Interviewer: The target is the biotin carboxyl carrier protein of acetyl-CoA carboxylase from Actinomycetes, possibly a single domain: MCAPMIGTFYHAPEPGAPPYVSVGDTITPGQPIGILEVMKMMSPVEADVAGRVVEILAADGTAVEFQQRLIAVEPA

The starting binder is an antibody Fv: VH: QVQLQESGGGLVNLGGSMTLSCVASGFYFGLYFMSWVRQTPEKTLELVAAITGIKGEIYYPDTLKGRVTISRDNAKKTLYLQMSSLNFEDTALYYCARLDIAEMAFSYWGQGTTVTVSS VL: DIELTQSPPSLPVSLGDQVSISCRSSQSLLHSNGFTYLHWYLQKPGQSPKLVIYKVSNRASGVPDRFSGSGSGTDFTLKISRVAAEDLGLYFCSQTVELLPTFGSGTKLEIK

Predicted structure:
């Protein structure tokens, strides 16, 4: 799962909220996996595949590049 | 399937008020930047209002501030536009549109609802 | 607000023609993040606008390769190499470099 745009990646919709996904979770296409802030706009990053989350590669609140890997998913 | 369906248009008197609705389906509505864009009889496109996902920050063009209000009801997956002090320049086809961050563009539009201001 | 001016406002064509539509902005559409947020929409008669080109030169899904976009800074061009009947309609450029998106003045592509 890769960043669709350059920006700042967040694991949760606000500080202190539960993260959208954690290692071991099963995800489905269209499910939010995080938030990307681009030019003050916050928007969901949605899963494009089904599977199990095996690693969170991008840290919460960090800058990410276009197409940078965000999470690793083992396909179902 | 992402779907946007506007309603609430019709004939309204000069100086009147009106509320438009856009029912959304097929996506996590509350997370997305949503806008009302209108098309005048001259076919120009004008942003009327926008609201961000999550924080709900609101943007209006200066020419419309004070007489339009955008809001959203995330439980009903519905976007609203309230307009007051309507004038002839408000006659238009009003679209609901979703901005997608990968394109940074309006990738989904409804069919529109027509507002006609008459005397 | 960022003003977008299109030319020509009307473009009569024959099918098979190569055509170009121009969009000029009142200020640069290059964001400090390195991306340029200029887009093109086509509105066919009786339909809603549909995204054709995003971020200057990227074709939206299902858009044929006879459509190409180019430009930088303040000057942008949409080119159609062989106009087909399904390409007729109203073209708009649009910017999202700022949170108050704006649209160009429009170009009507129609048969001579």
């Amino acid at each position: 799962m890769c960043a669709p745009m350059i920006g700042t990646f967040y694991h949760a919709p606000e500080p202190g909220a539960p993260p959208y996904v954690s290692v071991g979770d099963t995800i489905t296409p269209g499910q939010p996996i995080g938030i990307l802030e681009v030019m003050k706009m916050m928007s969901p990053v949605e899963a494009d595949v089904a599977g199990r989350v095996v690693e969170i590669l991008a840290a919460d609140g960090t800058a990410v590049e276009f197409q940078q890997r965000l999470i690793a998913v083992e396909p179902a | 399937q992402v779907q946007l369906q506007e309603s609430g248009g019709g004939l309204v008197n000069l100086g009147g008020s009106m509320t438009l609705s856009c029912v959304a389906s097929g996506f996590y509505f509350g997370l997305y930047f949503m806008s009302w864009v209108r098309q005048t009889p001259e076919k120009t496109l004008e942003l009327v209002a926008a609201i961000t996902g999550i924080k709900g920050e609101i943007y209006y063009p200066d020419t419309l501030k004070g007489r339009v209000t955008i809001s959203r009801d995330n439980a009903k997956k519905t976007l609203y536009l309230q307009m007051s002090s309507l004038n002839f320049e408000d006659t238009a086809l009003y679209y609901c549109a979703r901005l997608d961050i990968a394109e940074m563009a309006f990738s989904y539009w409804g069919q529109g609802t027509t507002v006609t201001v008459s005397s | 607000d960022i003003e977008l001016t299109q030319s020509p406002p009307s473009l009569p064509v024959s099918l098979g023609d190569q055509v170009s539509i121009s969009c000029r902005s009142s200020q640069s559409l290059l964001h400090s993040n390195g991306f340029t947020y200029l887009h093109w929409y086509l509105q066919k008669p009786g339909q809603s606008p549909k995204l054709v080109i995003y971020k200057v030169s990227n074709r939206a899904s299902g858009v044929p390769d006879r459509f190409s976009g180019s430009g930088s800074g303040t000057d942008f061009t949409l080119k159609i190499s062989r106009v087909a009947a399904e390409d007729l309609g109203l073209y708009f450029c649009s910017q999202t470099v700022e949170l108050l998106p704006t649209f160009g003045s429009g170009t009507k592509l129609e048969i001579k």

Where do they meet?

Designer: Mainly along target residues I35 to E46, two strands and a connecting loop rich in methionine, with target M5, I6 and F66 alongside. Numbering is sequential along each chain. Every structure and binding effect here is computed, not measured.

Interviewer: What happens with heavy-chain Y32V and light-chain L99K?

Designer: The tyrosine touches target P44 and hydrogen-bonds to E46; the leucine meets target M41. Predicted binding is weaker. No reliable pose emerges to explain why, and the starting design remains the parent, the best so far.

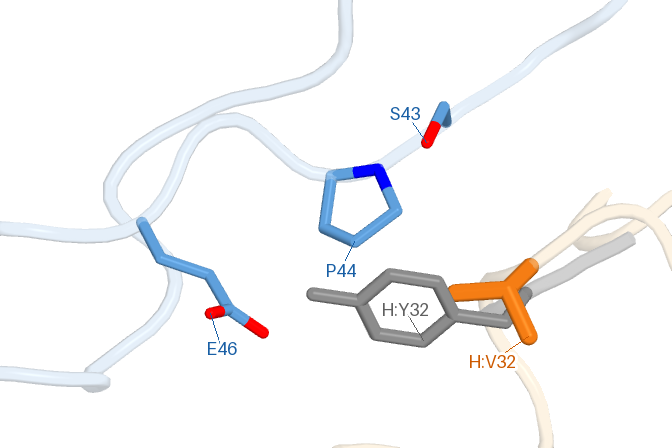
Heavy-chain Y32V near target P44 and E46, with the old side chain gray, the new orange and target residues blue. The close-ups each come from a single predicted structure, whose polar contacts are dashed; only those that persist from model to model count as bonds in the text.

Interviewer: And heavy-chain Y32W, F33L and I101L?

Designer: Y32 contacts target P44 and E46, F33 target M41, and I101 target L36, V38 and S43. Predicted binding weakens, with the pose too uncertain to interpret.

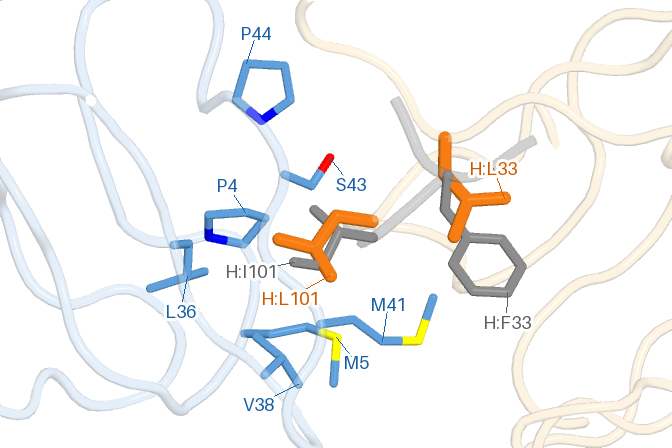
Heavy-chain I101L and F33L near target L36, V38 and M41.

Interviewer: What about light-chain Y37R?

Designer: The tyrosine lies against target M5 and M39. Arginine gives weaker predicted binding. There is no dependable pose, but a charge probably suits those nonpolar methionines poorly.

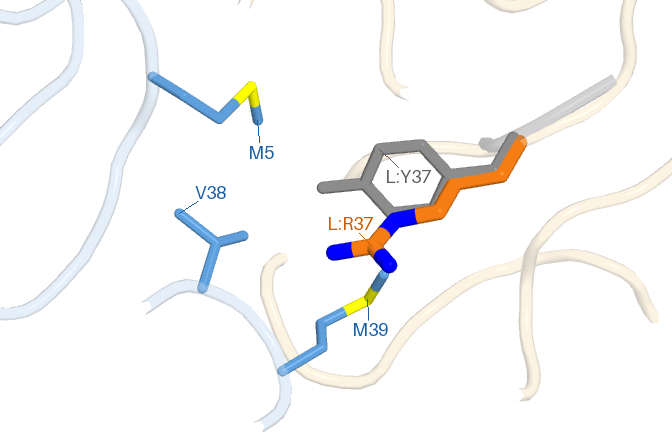
Light-chain Y37R, overlaid on the parent's pose, near target M5 and M39.

Interviewer: How do heavy-chain Y32A, K55R and L99T do together?

Designer: Y32 meets target P44 and E46, K55 target M42, and L99 target M41. Predicted binding is weaker. The pose is too doubtful to show which substitution is responsible.

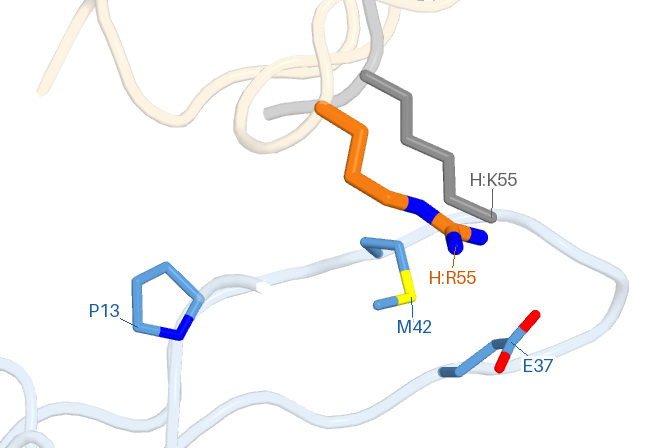
Heavy-chain K55R near target P13, E37 and M42.

Interviewer: Suppose heavy-chain I101V accompanies light-chain Y37F?

Designer: The isoleucine touches target L36, V38 and S43, the tyrosine target M5 and M39. Predicted binding is stronger, making this the parent. Both positions keep their contacts, while valine adds target M41, M42 and a backbone hydrogen bond to S43. Heavy-chain Y32 trades target E46 for S43. The smaller valine may seat its loop closer, and phenylalanine may suit the methionines, but neither effect is isolated.

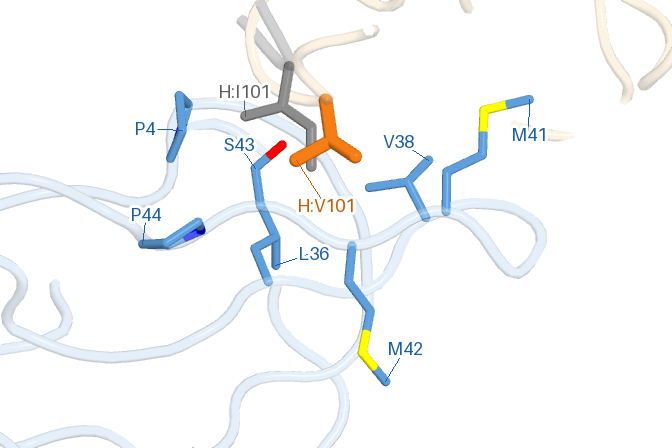
Heavy-chain I101V near target V38, M41, M42 and S43.

Interviewer: What does heavy-chain Y32F do?

Designer: This CDR-H1 ring now rests on target S43 and P44. Predicted binding is essentially unchanged, so the parent stays. Phenylalanine keeps both contacts, suggesting the hydroxyl is dispensable.

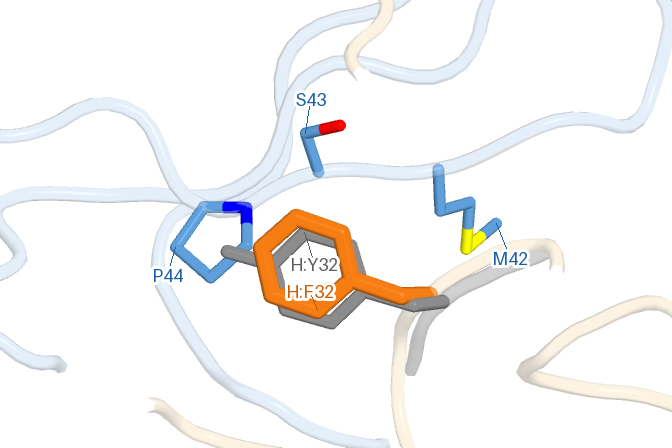
Heavy-chain Y32F near target S43 and P44.

Interviewer: How about heavy-chain L31M, L99F and A102W?

Designer: L31 touches target I35 and P44, L99 target M41, and A102 target P4. Predicted binding is far weaker. Methionine exchanges target I35 for Y20 and P32, phenylalanine retains M41, and tryptophan adds F66. A salt bridge between heavy-chain E57 and target K40 disappears. Together, the larger side chains may crowd the interface.

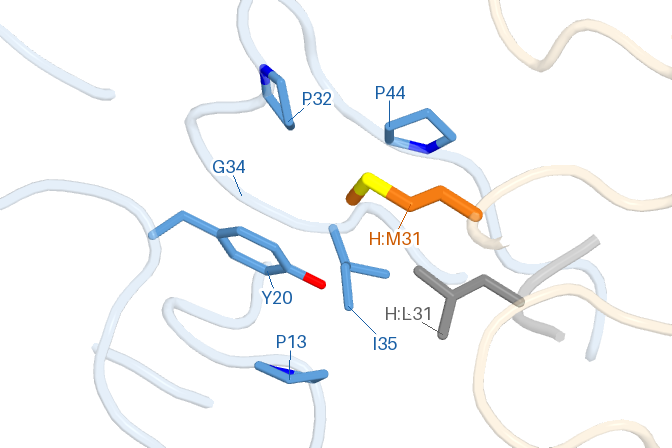
Heavy-chain L31M near target Y20, P32, I35 and P44.

Interviewer: The next step combines heavy-chain I54N and V101T with light-chain L99P. What follows?

Designer: The isoleucine meets target M42, the valine both strands around target V38 and S43, and the leucine target M41. Predicted binding is weaker. Asparagine hydrogen-bonds to target P13's backbone and threonine to target L36's backbone and S43, while proline only grazes the target. The salt bridge is lost again. The new hydrogen bonds apparently cannot offset the losses.

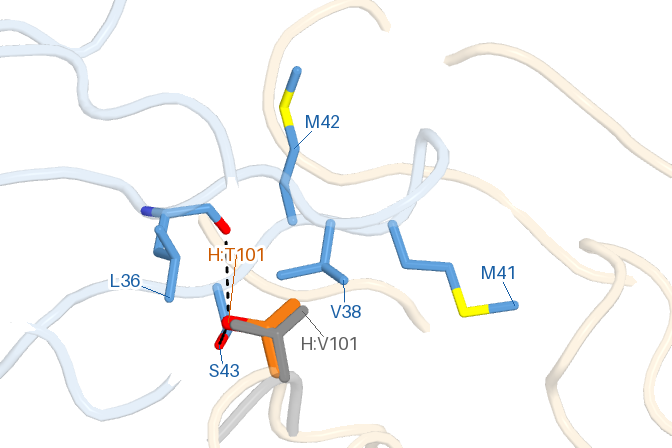
Heavy-chain V101T near target L36 and S43.

Interviewer: And heavy-chain Y32W alone?

Designer: Tyrosine sits against target S43 and P44. With tryptophan, predicted binding is weaker. Those contacts persist, but heavy-chain I54 gains target P13 and I35 and the salt bridge breaks, so the bigger ring may shift the binder.

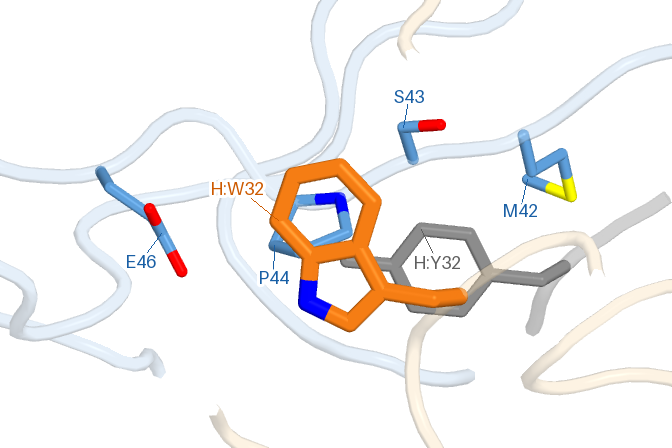
Heavy-chain Y32W near target S43 and P44.

Interviewer: What of heavy-chain L99R and V101N?

Designer: Both CDR-H3 residues touch target M41, and the valine also reaches L36, V38, M42 and S43. Predicted binding comes out weaker. Arginine keeps target M41; asparagine hydrogen-bonds to target S43 and P44 but gives up valine's nonpolar contacts. Polar groups seem a poor exchange on this greasy patch.

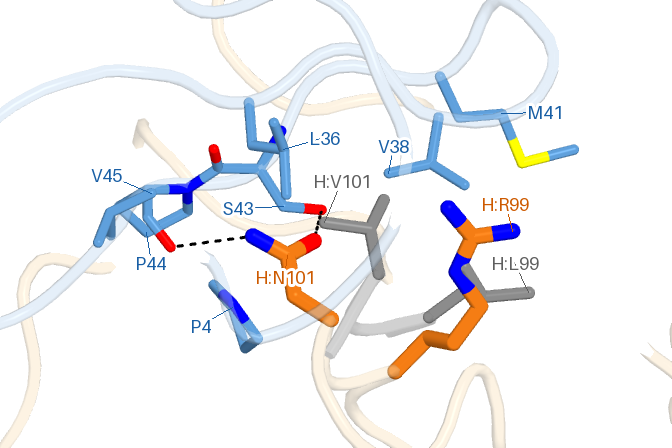
Heavy-chain V101N and L99R near target M41, S43 and P44.

Interviewer: How does heavy-chain L31V fare?

Designer: Leucine contacts target I35 and P44. Predicted binding is stronger, and valine is carried forward. It touches the same residues, so the contacts don't explain the gain; perhaps the shorter side chain fits more easily.

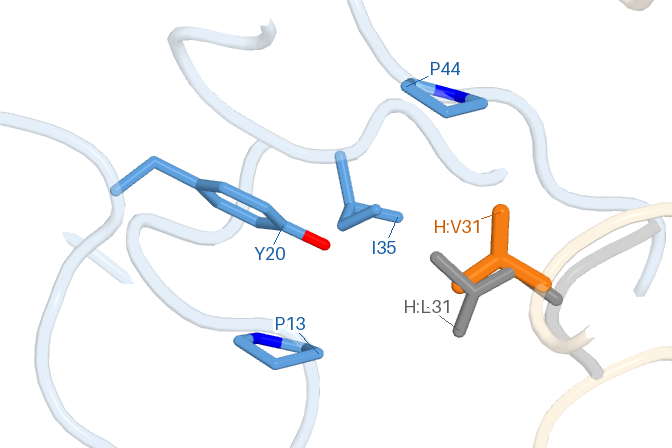
Heavy-chain L31V near target I35 and P44.

Interviewer: And heavy-chain G30H, I54H and Y59I?

Designer: G30 has no consistent partner, I54 meets target M42, and Y59 brushes target K40. Predicted binding strengthens, and all three enter the parent. H30 skims target P44, H54 lies against target E14, and I59 makes no lasting contact. Heavy-chain Y28 gains a hydrogen bond to target Y20, and heavy-chain F33 a backbone one to target M42. Histidine may suit the polar glutamate, though the credit cannot be divided.

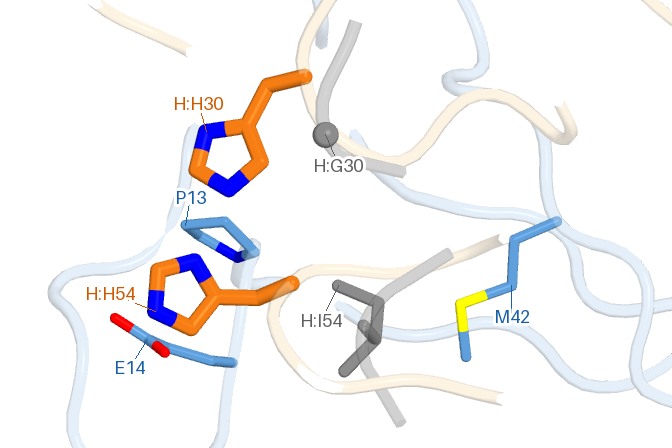
Heavy-chain I54H and G30H with target P13, E14 and M42.

Interviewer: What comes of heavy-chain Y32I and M104V?

Designer: The tyrosine covers target S43 and P44, the methionine target V38, M39 and M41. Predicted binding is much weaker. Isoleucine keeps the ring's partners, but valine loses target V38 and M39 while gaining M5. It may lack methionine's reach, although either substitution could contribute.

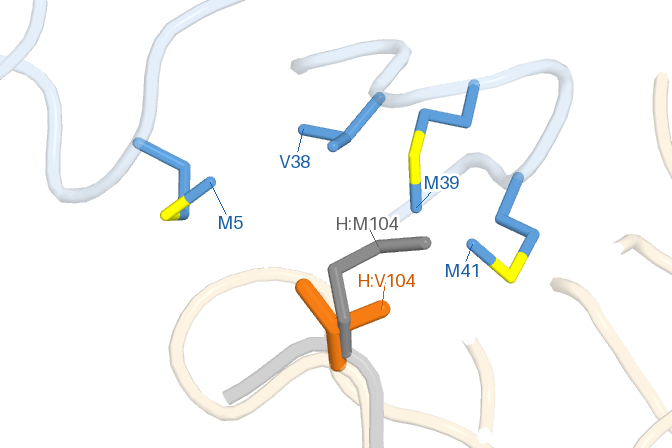
Heavy-chain M104V near target M5, V38, M39 and M41.

Interviewer: What about heavy-chain Y28P, H54V and L99I?

Designer: Y28 touches target Y20, P32 and P44, and H54 target E14. L99 meets target M41 and makes a backbone hydrogen bond to S43. Predicted binding is far weaker, with no trustworthy pose. Losing the tyrosine ring is one possible cause.

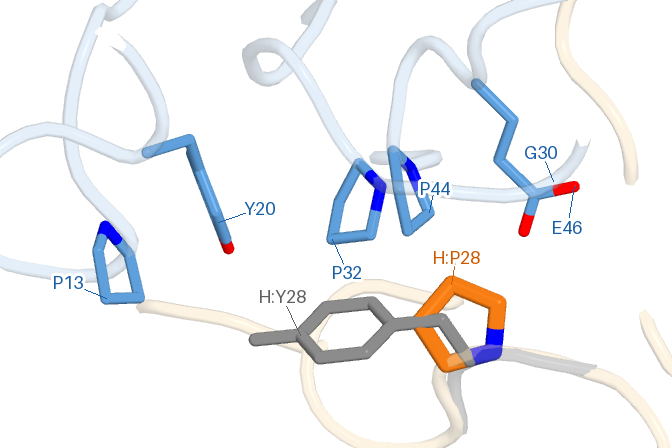
Heavy-chain Y28P, overlaid on the parent's pose, near target Y20, P32 and P44.

Interviewer: And heavy-chain Y32D with M104I?

Designer: Again, the ring meets target S43 and P44, and the methionine target V38, M39 and M41. Predicted binding weakens sharply. Aspartate retains only target P44, and isoleucine only target V38. Both a charge replacing the ring and a branched replacement for methionine plausibly spoil the fit.

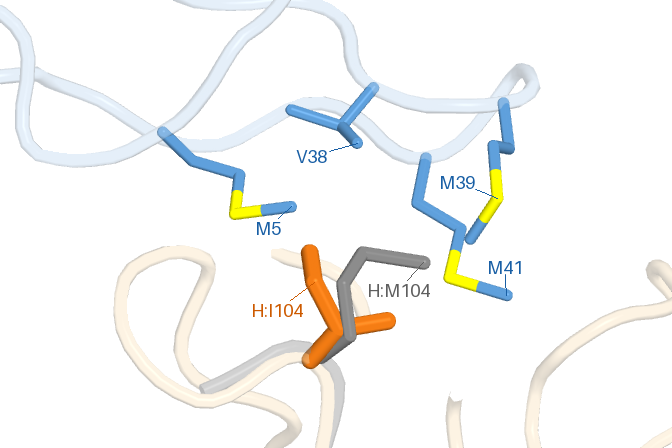
Heavy-chain M104I near target V38, M39 and M41.

Interviewer: What if heavy-chain M104L comes with light-chain T96G?

Designer: The methionine spans target V38, M39 and M41, while the threonine just reaches target M39. Predicted binding is far weaker. Both replacements keep those contacts, but the hydrogen bonds from heavy-chain Y28 and F33 to target Y20 and M42 vanish. Leucine's branching or glycine's flexibility may disturb the pose.

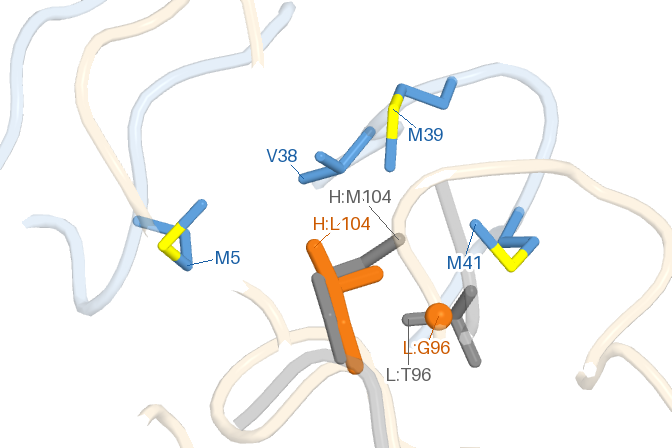
Heavy-chain M104L and light-chain T96G near target V38, M39 and M41.

Interviewer: How does light-chain L99G do?

Designer: This CDR-L3 leucine leans on target M41. Predicted binding is weaker. Glycine makes no stable contact, suggesting that leucine's nonpolar cover matters.

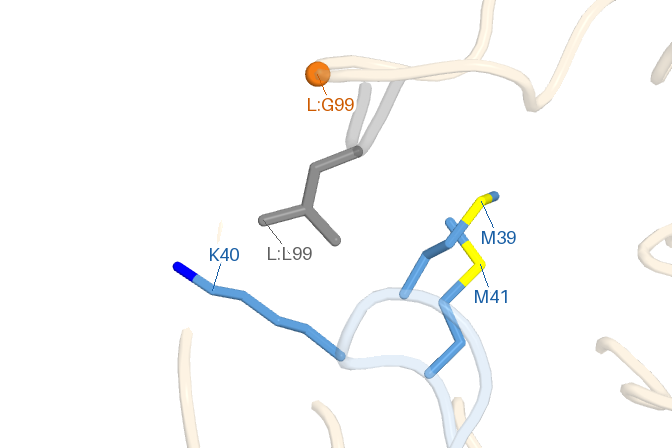
Light-chain L99G near target M39, K40 and M41.

Interviewer: Which design is best overall?

Designer: The one carrying heavy-chain G30H, L31V, I54H, Y59I and I101V with light-chain Y37F. Its interface is confidently modelled, and predicted binding is far stronger than at the start. Its sequence is: VH: QVQLQESGGGLVNLGGSMTLSCVASGFYFHVYFMSWVRQTPEKTLELVAAITGHKGEIIYPDTLKGRVTISRDNAKKTLYLQMSSLNFEDTALYYCARLDVAEMAFSYWGQGTTVTVSS VL: DIELTQSPPSLPVSLGDQVSISCRSSQSLLHSNGFTFLHWYLQKPGQSPKLVIYKVSNRASGVPDRFSGSGSGTDFTLKISRVAAEDLGLYFCSQTVELLPTFGSGTKLEIK

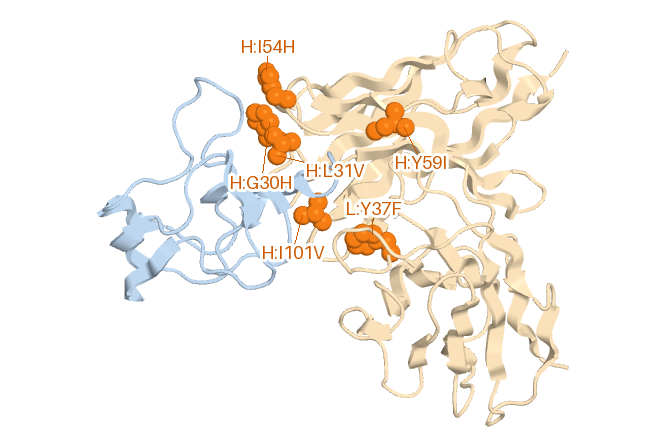
The final complex, target pale blue and binder pale orange, with side chains that differ from the start as orange spheres.

Interviewer: So what does this target want?

Designer: The predictions favor closely fitted nonpolar side chains around its methionines. Heavy-chain F33, L99, V101 and M104 and light-chain L99 surround target M41, while the rings of light-chain F35 and F37 cover target M5. Backbone hydrogen bonds to target M42 and S43 complete that core.

On the heavy chain, they favor compact valine at 31 and probably 101, tyrosine or phenylalanine at 32, and flexible methionine at 104. Heavy-chain Y28 and H54 appear suited to target Y20 and E14. The evidence at 28, 54, 101 and 104 comes only from combined substitutions.

They disfavor arginine at light-chain 37, glycine at light-chain 99 and tryptophan at heavy-chain 32. Less certainly, they also disfavor branching at heavy-chain 104 and polar side chains at heavy-chain 99 or 101, even when new hydrogen bonds form.